# Fitting a nanobody to RsfS, one side chain at a time

How do you cover a greasy protein surface while satisfying the polar groups scattered across it? That was the problem at this site on the ribosomal silencing factor RsfS from a Caldisericota bacterium, where aromatic and aliphatic side chains lay among acidic residues and exposed backbone.

The target sequence: MEKDYKKLVRIAARNLYNKQAENVFIYDVRNVSPFFDWVLVATGKNETHLRALLESLVEEMEKNFLSPHHIEGEEGKRWVVIDYKGFVVHIFLPEVRRYYEFDRIFEGMKKLRFVYRK

The starting nanobody: DVQLQESGGGLVQAGGSLRLSCAASGSVDDFAIMGWWRQAPGKEREFVARIDSTGDTVLADSVKGRFTISIDSAENTLALQMNRLKPEDTAVYYCFAYLRPPYWGQGTQVTVSS

Folding the sequences together gives this model.
Amino acid sequence: MEKDYKKLVRIAARNLYNKQAENVFIYDVRNVSPFFDWVLVATGKNETHLRALLESLVEEMEKNFLSPHHIEGEEGKRWVVIDYKGFVVHIFLPEVRRYYEFDRIFEGMKKLRFVYRK
Amino acid sequence: DVQLQESGGGLVQAGGSLRLSCAASGSVDDFAIMGWWRQAPGKEREFVARIDSTGDTVLADSVKGRFTISIDSAENTLALQMNRLKPEDTAVYYCFAYLRPPYWGQGTQVTVSS
């Protein structure tokens, strides 16, 4: 049974948003990526908040039977990348996201909506 | 793991041209996005250009009309053609590839003298 990564990435985004992550976006990369469909980007306010966001996200996705394939940058807590195969999550500190201008790599790509409530 | 290696940097006079190349250990066709960033001494790293797998490009305003980004699938390289170079283009230029996580090259120095 194939996983519904569109549904799953929206669950991930809502979890991050509900935990007060800033600038939460899902980029639609299906036209450009052969390996994954969605890129979820979020900002944690500081290292403690970023850690809490990561822990909450992993716990929420486990409830949906999805474990990370790989986590990069976990120990540093400045830029964490969580690979869920069908989508990838990036959680940044604010200064790190600005420094790399990371969102510029997705300029012109569509965004997937996920927000309804707190 | 993916390794990226830049080449083509050097010293050039203002108004001149350089072509940077980035060789990848994996297939360039497997990356969703490839691009170039640069960092001048004492400054933050800044976006220069990116190209996606459909060929769509985005360039920083400061380089539009002067720089061209391209992928050569036959040579398995990413390229940056830099024309009408200015002293403010002096920087280390880093190749970037997005798969999962992002990958960075070691950088190549470009120096533009007046």

Every structure and every change in binding here was predicted by computation, and none was checked by measurement. Numbering ran sequentially along each chain, without an antibody scheme. Each round modified the best design so far, the reference, and only improvements were carried forward.

## Y to M at position 98

We begin in CDR3, where binder Y98 lay against target F36, V39, H90, F102, I105 and F106 and hydrogen-bonded to H90. Methionine was predicted to render the binder far less potent at binding. No reliable pose emerged, but a flexible chain lacking both ring and hydroxyl probably suited this pocket poorly.

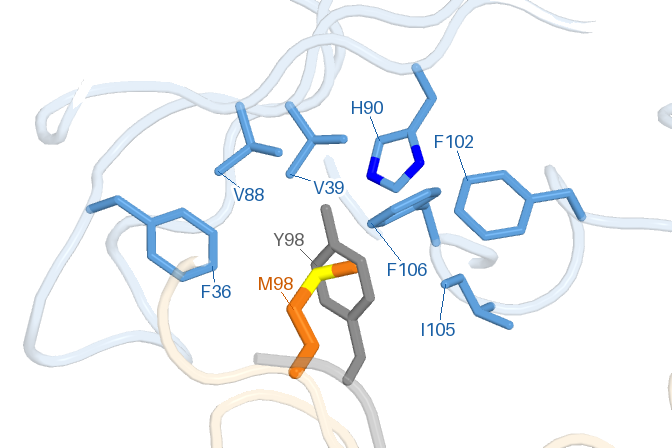
Y to M at position 98 near target H90 and F106, with the old side chain gray, the new one orange and target residues blue. Throughout, dashed lines are the polar contacts of just the one model drawn; the text goes by what most predictions agree on, which may be fewer bonds.

## Y to K at position 98

Next, lysine replaced the same tyrosine in its largely hydrophobic pocket. Against the reference, the prediction was far worse. The complex could not be modelled confidently, though burying a charge there would presumably be costly.

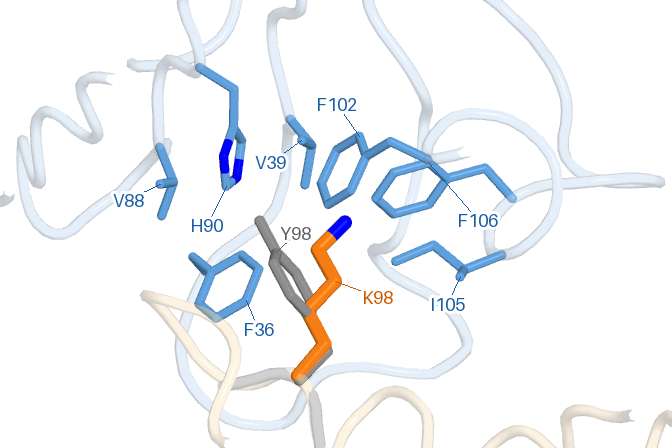
Y to K at position 98, overlaid on the reference pose near target H90 and F102.

## F to R at position 96, P to G at position 102

In CDR3, binder F96 touched target I105, and binder P102 touched target W79. With arginine and glycine in their places, predicted binding was far looser. The pose was uncertain. Lost hydrophobic contact or a floppier loop could have been responsible.

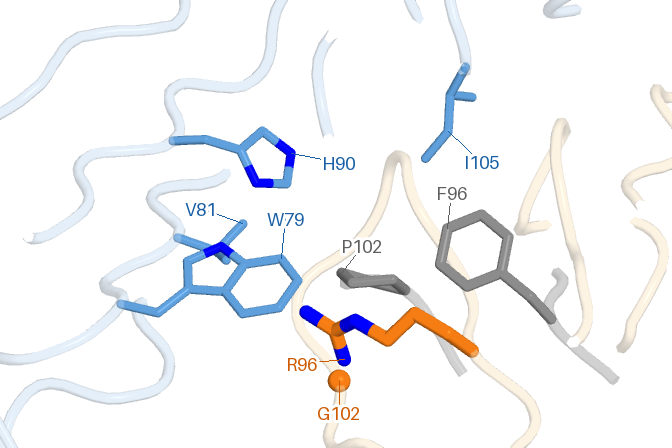
F to R at position 96 and P to G at position 102, near target W79 and I105.

## R to Q at position 50

Binder R50, in CDR2, rested on target I105 and hydrogen-bonded to the backbone of target I105 and E107. Glutamine was expected to make the binder far less potent. No dependable pose resulted, but the shorter, neutral side chain may have been unable to reach that backbone.

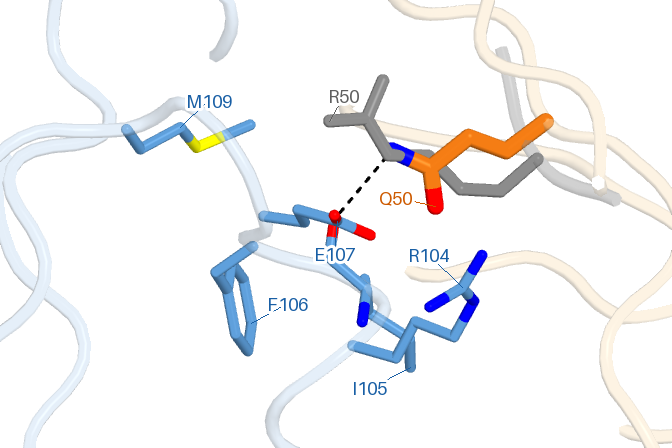
R to Q at position 50, near target I105 and E107.

## D to V at position 30, S to D at position 53

Binder D30, in CDR1, touched target F35, while binder S53, in CDR2, hydrogen-bonded to the backbone of target V32. The pair of substitutions was computed to be far worse than the reference, with no trustworthy pose. Aspartate might have disrupted the backbone bond, although neither change was tested alone.

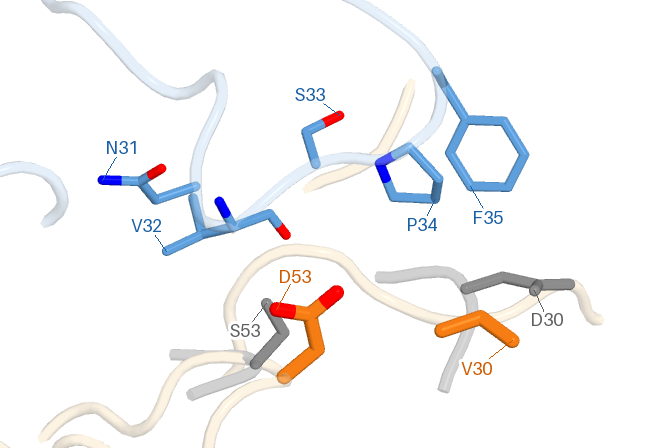
D to V at position 30 and S to D at position 53, near target V32 and F35.

## D to E at position 30

This round lengthened the binder's acid beside target F35. Predicted binding was about on par with the reference. Glutamate only grazed target P34 and F35, suggesting that close packing here mattered little.

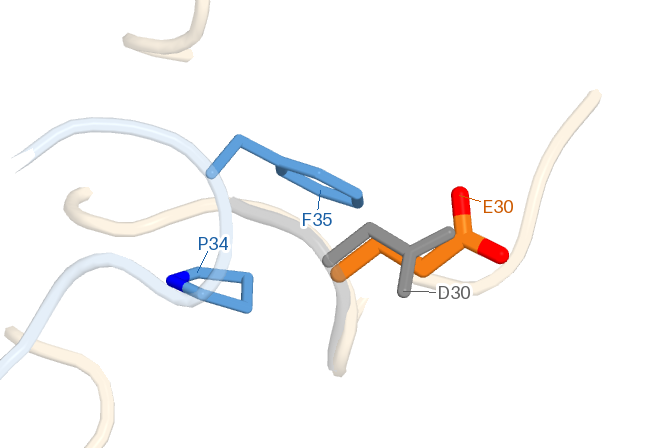
D to E at position 30, near target P34 and F35.

## D to E at position 52

The same lengthening came in CDR2, where binder D52 touched target V32. It was predicted to leave the binder less potent. Glutamate kept that contact, and binder R50 gained a bond to the backbone of target R104, but binder F47 and V58 lost their packing against target E101 and E107. The extra length may have nudged the interface.

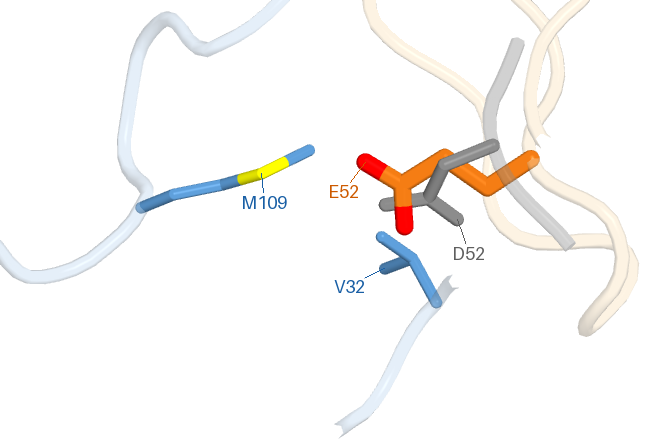
D to E at position 52, near target V32 and M109.

## P to R at position 101

Binder P101, in CDR3, sat against E72 on a target strand. Arginine was predicted to be better, and this variant became the reference. It formed a salt bridge with target E72, which proline could not offer. That pairing likely outweighed the packing lost elsewhere, at target S33 and D83.

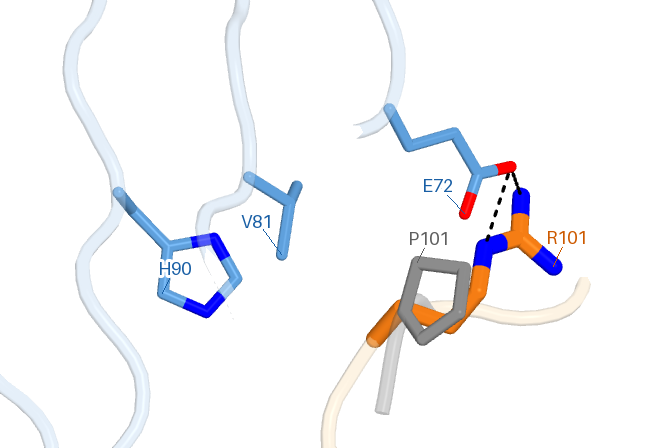
P to R at position 101, near target E72.

## D to I at position 52, Y to L at position 98

Binder D52 touched target V32, and binder Y98 occupied the aromatic pocket. With isoleucine and leucine there, modelled binding was looser. Isoleucine reached target M109 as well as V32, but leucine kept only target F106 and made no bond to H90. An underfilled pocket seemed the likelier cause, though the substitutions were not separated.

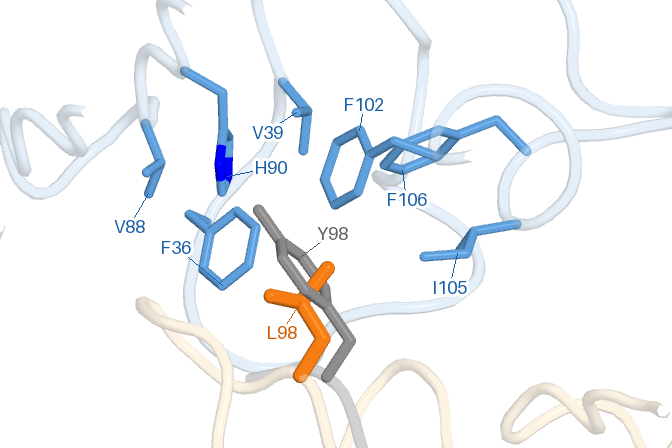
Y to L at position 98, near target H90 and F106.

## A to I at position 32, L to D at position 99

Binder A32, in CDR1, touched target V32, and binder L99, in CDR3, lay against target F35 and F36. Together the substitutions were predicted to render the binder more potent, and both were kept.

Isoleucine spread across target V32, S33 and F36, while aspartate scarcely met F36. Binder R100 gained a backbone hydrogen bond to target H90, although binder Y98 lost contact with target F36 and V39. Fuller packing on the target loop may have helped, but neither substitution could take the credit alone.

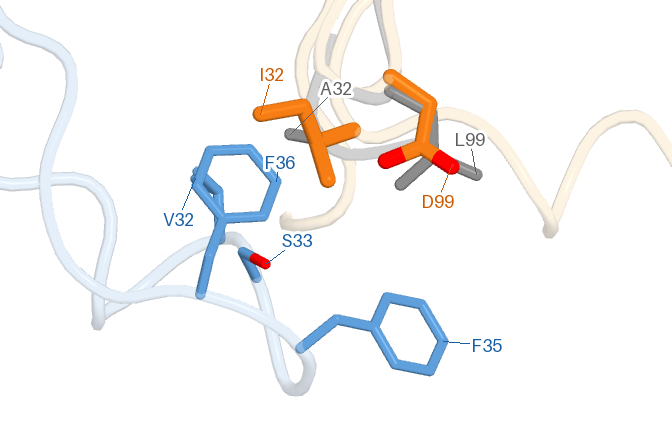
A to I at position 32 and L to D at position 99, near target V32, F35 and F36.

## P to L at position 102

Binder P102 rested on target W79. Set against the reference, leucine was computed to be better, and it was carried forward. It touched both W79 and F102 of the target, plausibly filling space between their rings. Meanwhile, in the binder's framework, R45 gained a hydrogen bond to target Y99 as Q39 lost one.

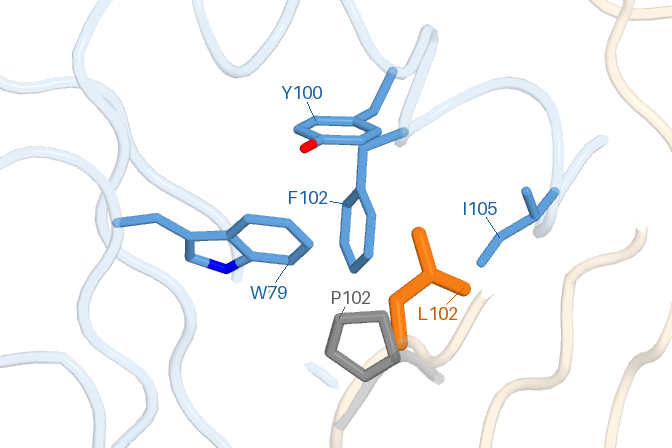
P to L at position 102, near target W79 and F102.

## R to L at position 50

Leucine now replaced the binder arginine that bonded to the backbone of target I105 and E107. Binding was expected to be far looser. Leucine still touched target I105 but could not make those bonds. Taken with glutamine, this suggested that the position needed arginine's long reach and hydrogen-bond donors together.

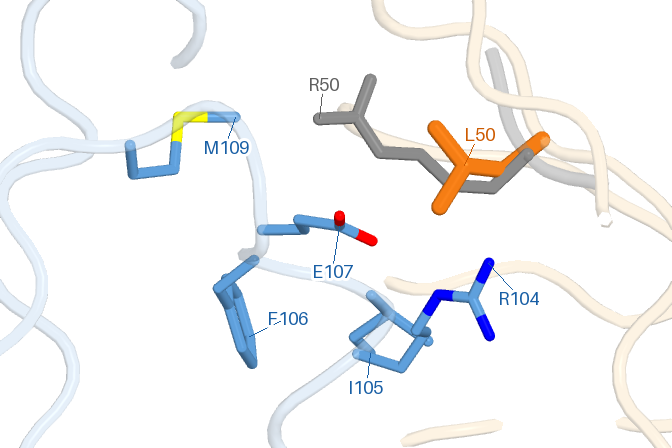
R to L at position 50, near target I105 and E107.

## L to F at position 102

Binder L102 lay against target W79 and F102. Phenylalanine was predicted to make the binder far less potent. The ring kept those neighbours and added target Y100 and I105, while binder Y98 lost target F36. The contacts did not readily explain so large a drop, though crowding was one possibility.

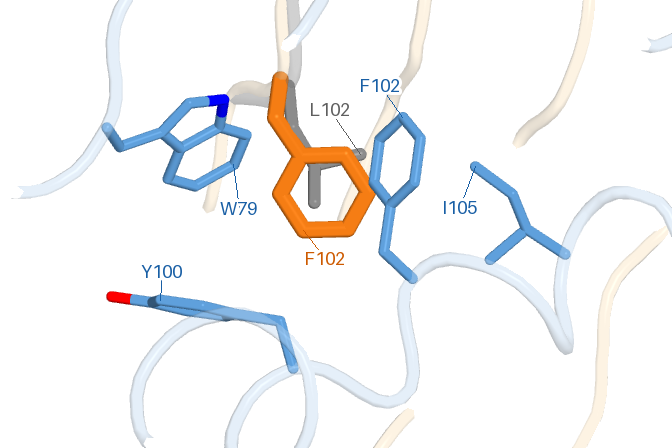
L to F at position 102, near target W79, Y100, F102 and I105.

## L to K at position 59

Binder L59, in CDR2, only brushed target R104. The lysine variant was computed to be roughly equivalent to the reference. It too hardly met that residue, so the position was probably too peripheral to matter much.

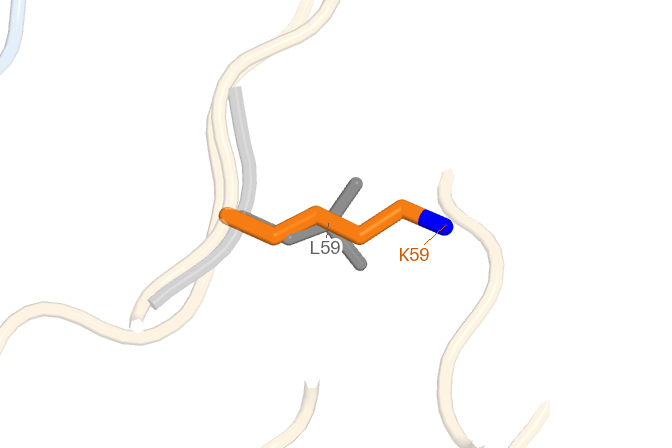
L to K at position 59, with no target residue close enough to draw.

## I to V at position 32, Y to L at position 98

Binder I32 covered target V32, S33 and F36, while binder Y98 sat in its pocket, bonded to target H90. With valine and leucine, predicted binding was looser than the reference. Valine kept the loop contacts and added target V29, but leucine retained only target F102 and F106. Suspicion again fell on losing tyrosine, although leucine was never tested alone.

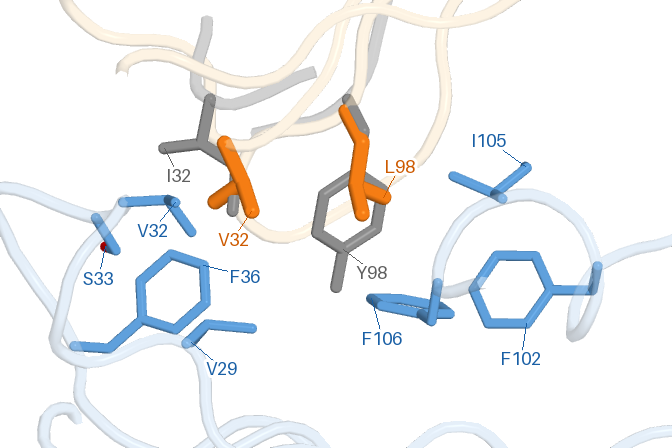
I to V at position 32 and Y to L at position 98, near target V29, F36 and F106.

## I to E at position 32, F to Q at position 96

Binder I32 lay on the target loop around V32, and binder F96 touched target I105. Glutamate and glutamine together were predicted to leave the binder far less potent. The pose was unreliable, but either polar group could have been a poor partner for these greasy surfaces.

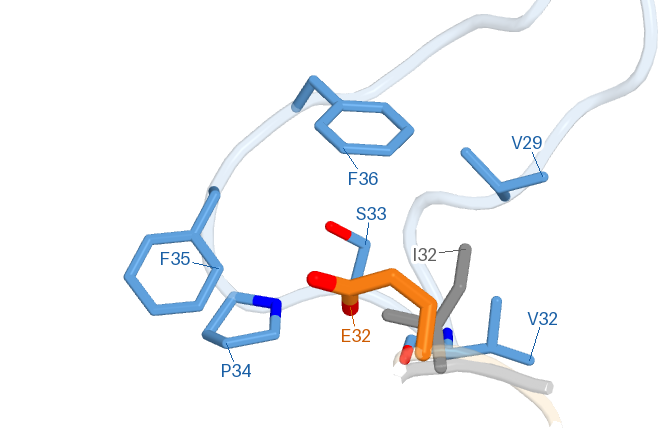
I to E at position 32, near target V32, S33 and F36.

## R to V at position 101, L to H at position 102

Binder R101 paired with target E72, and binder L102 touched target W79 and F102. Against the reference, the double substitution was predicted to be far worse. Valine merely skimmed target E72 and V81, histidine kept only target W79, and binder R45 and R100 lost hydrogen bonds. Losing the salt bridge and the leucine packing may both have contributed.

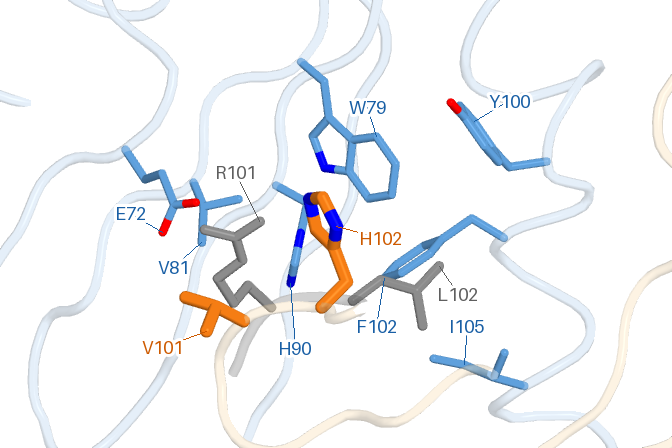
R to V at position 101 and L to H at position 102, near target E72, W79 and F102.

## The resulting design

The best design overall: DVQLQESGGGLVQAGGSLRLSCAASGSVDDFIIMGWWRQAPGKEREFVARIDSTGDTVLADSVKGRFTISIDSAENTLALQMNRLKPEDTAVYYCFAYDRRLYWGQGTQVTVSS

It carried A to I at position 32, L to D at position 99, P to R at position 101 and P to L at position 102. Its predicted binding was far better than at the start, and its interface was modelled with confidence.

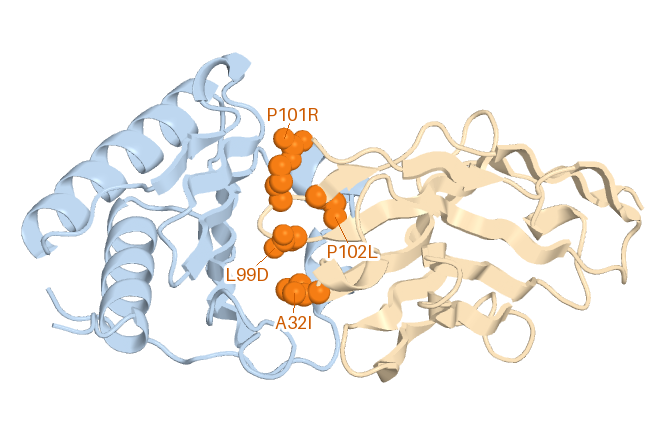
The final complex, with the target pale blue, the binder pale orange and the substituted side chains as orange spheres.

## What this target wanted

So what should we take away? The predictions favored tyrosine at binder position 98, filling the pocket and bonding to target H90, and arginine at position 50, reaching the target backbone. They favored another arginine at 101, opposite target E72, and leucine at 102, against target W79 and F102.

Paired substitutions gave more tentative support to isoleucine at binder position 32, alongside aspartate at 99, and to keeping binder F96 and S53. The binder's I33 and its framework residues W37, R45, F47 and W104 also lined the interface but were never varied. Positions 30 and 59 tolerated glutamate and lysine, respectively.

The predictions argued against replacing binder Y98 or R50, lengthening the acid at 52, or putting charge into the hydrophobic pocket. Nor did they reward bulk for its own sake: at position 102, phenylalanine touched more of the target, yet leucine was strongly preferred.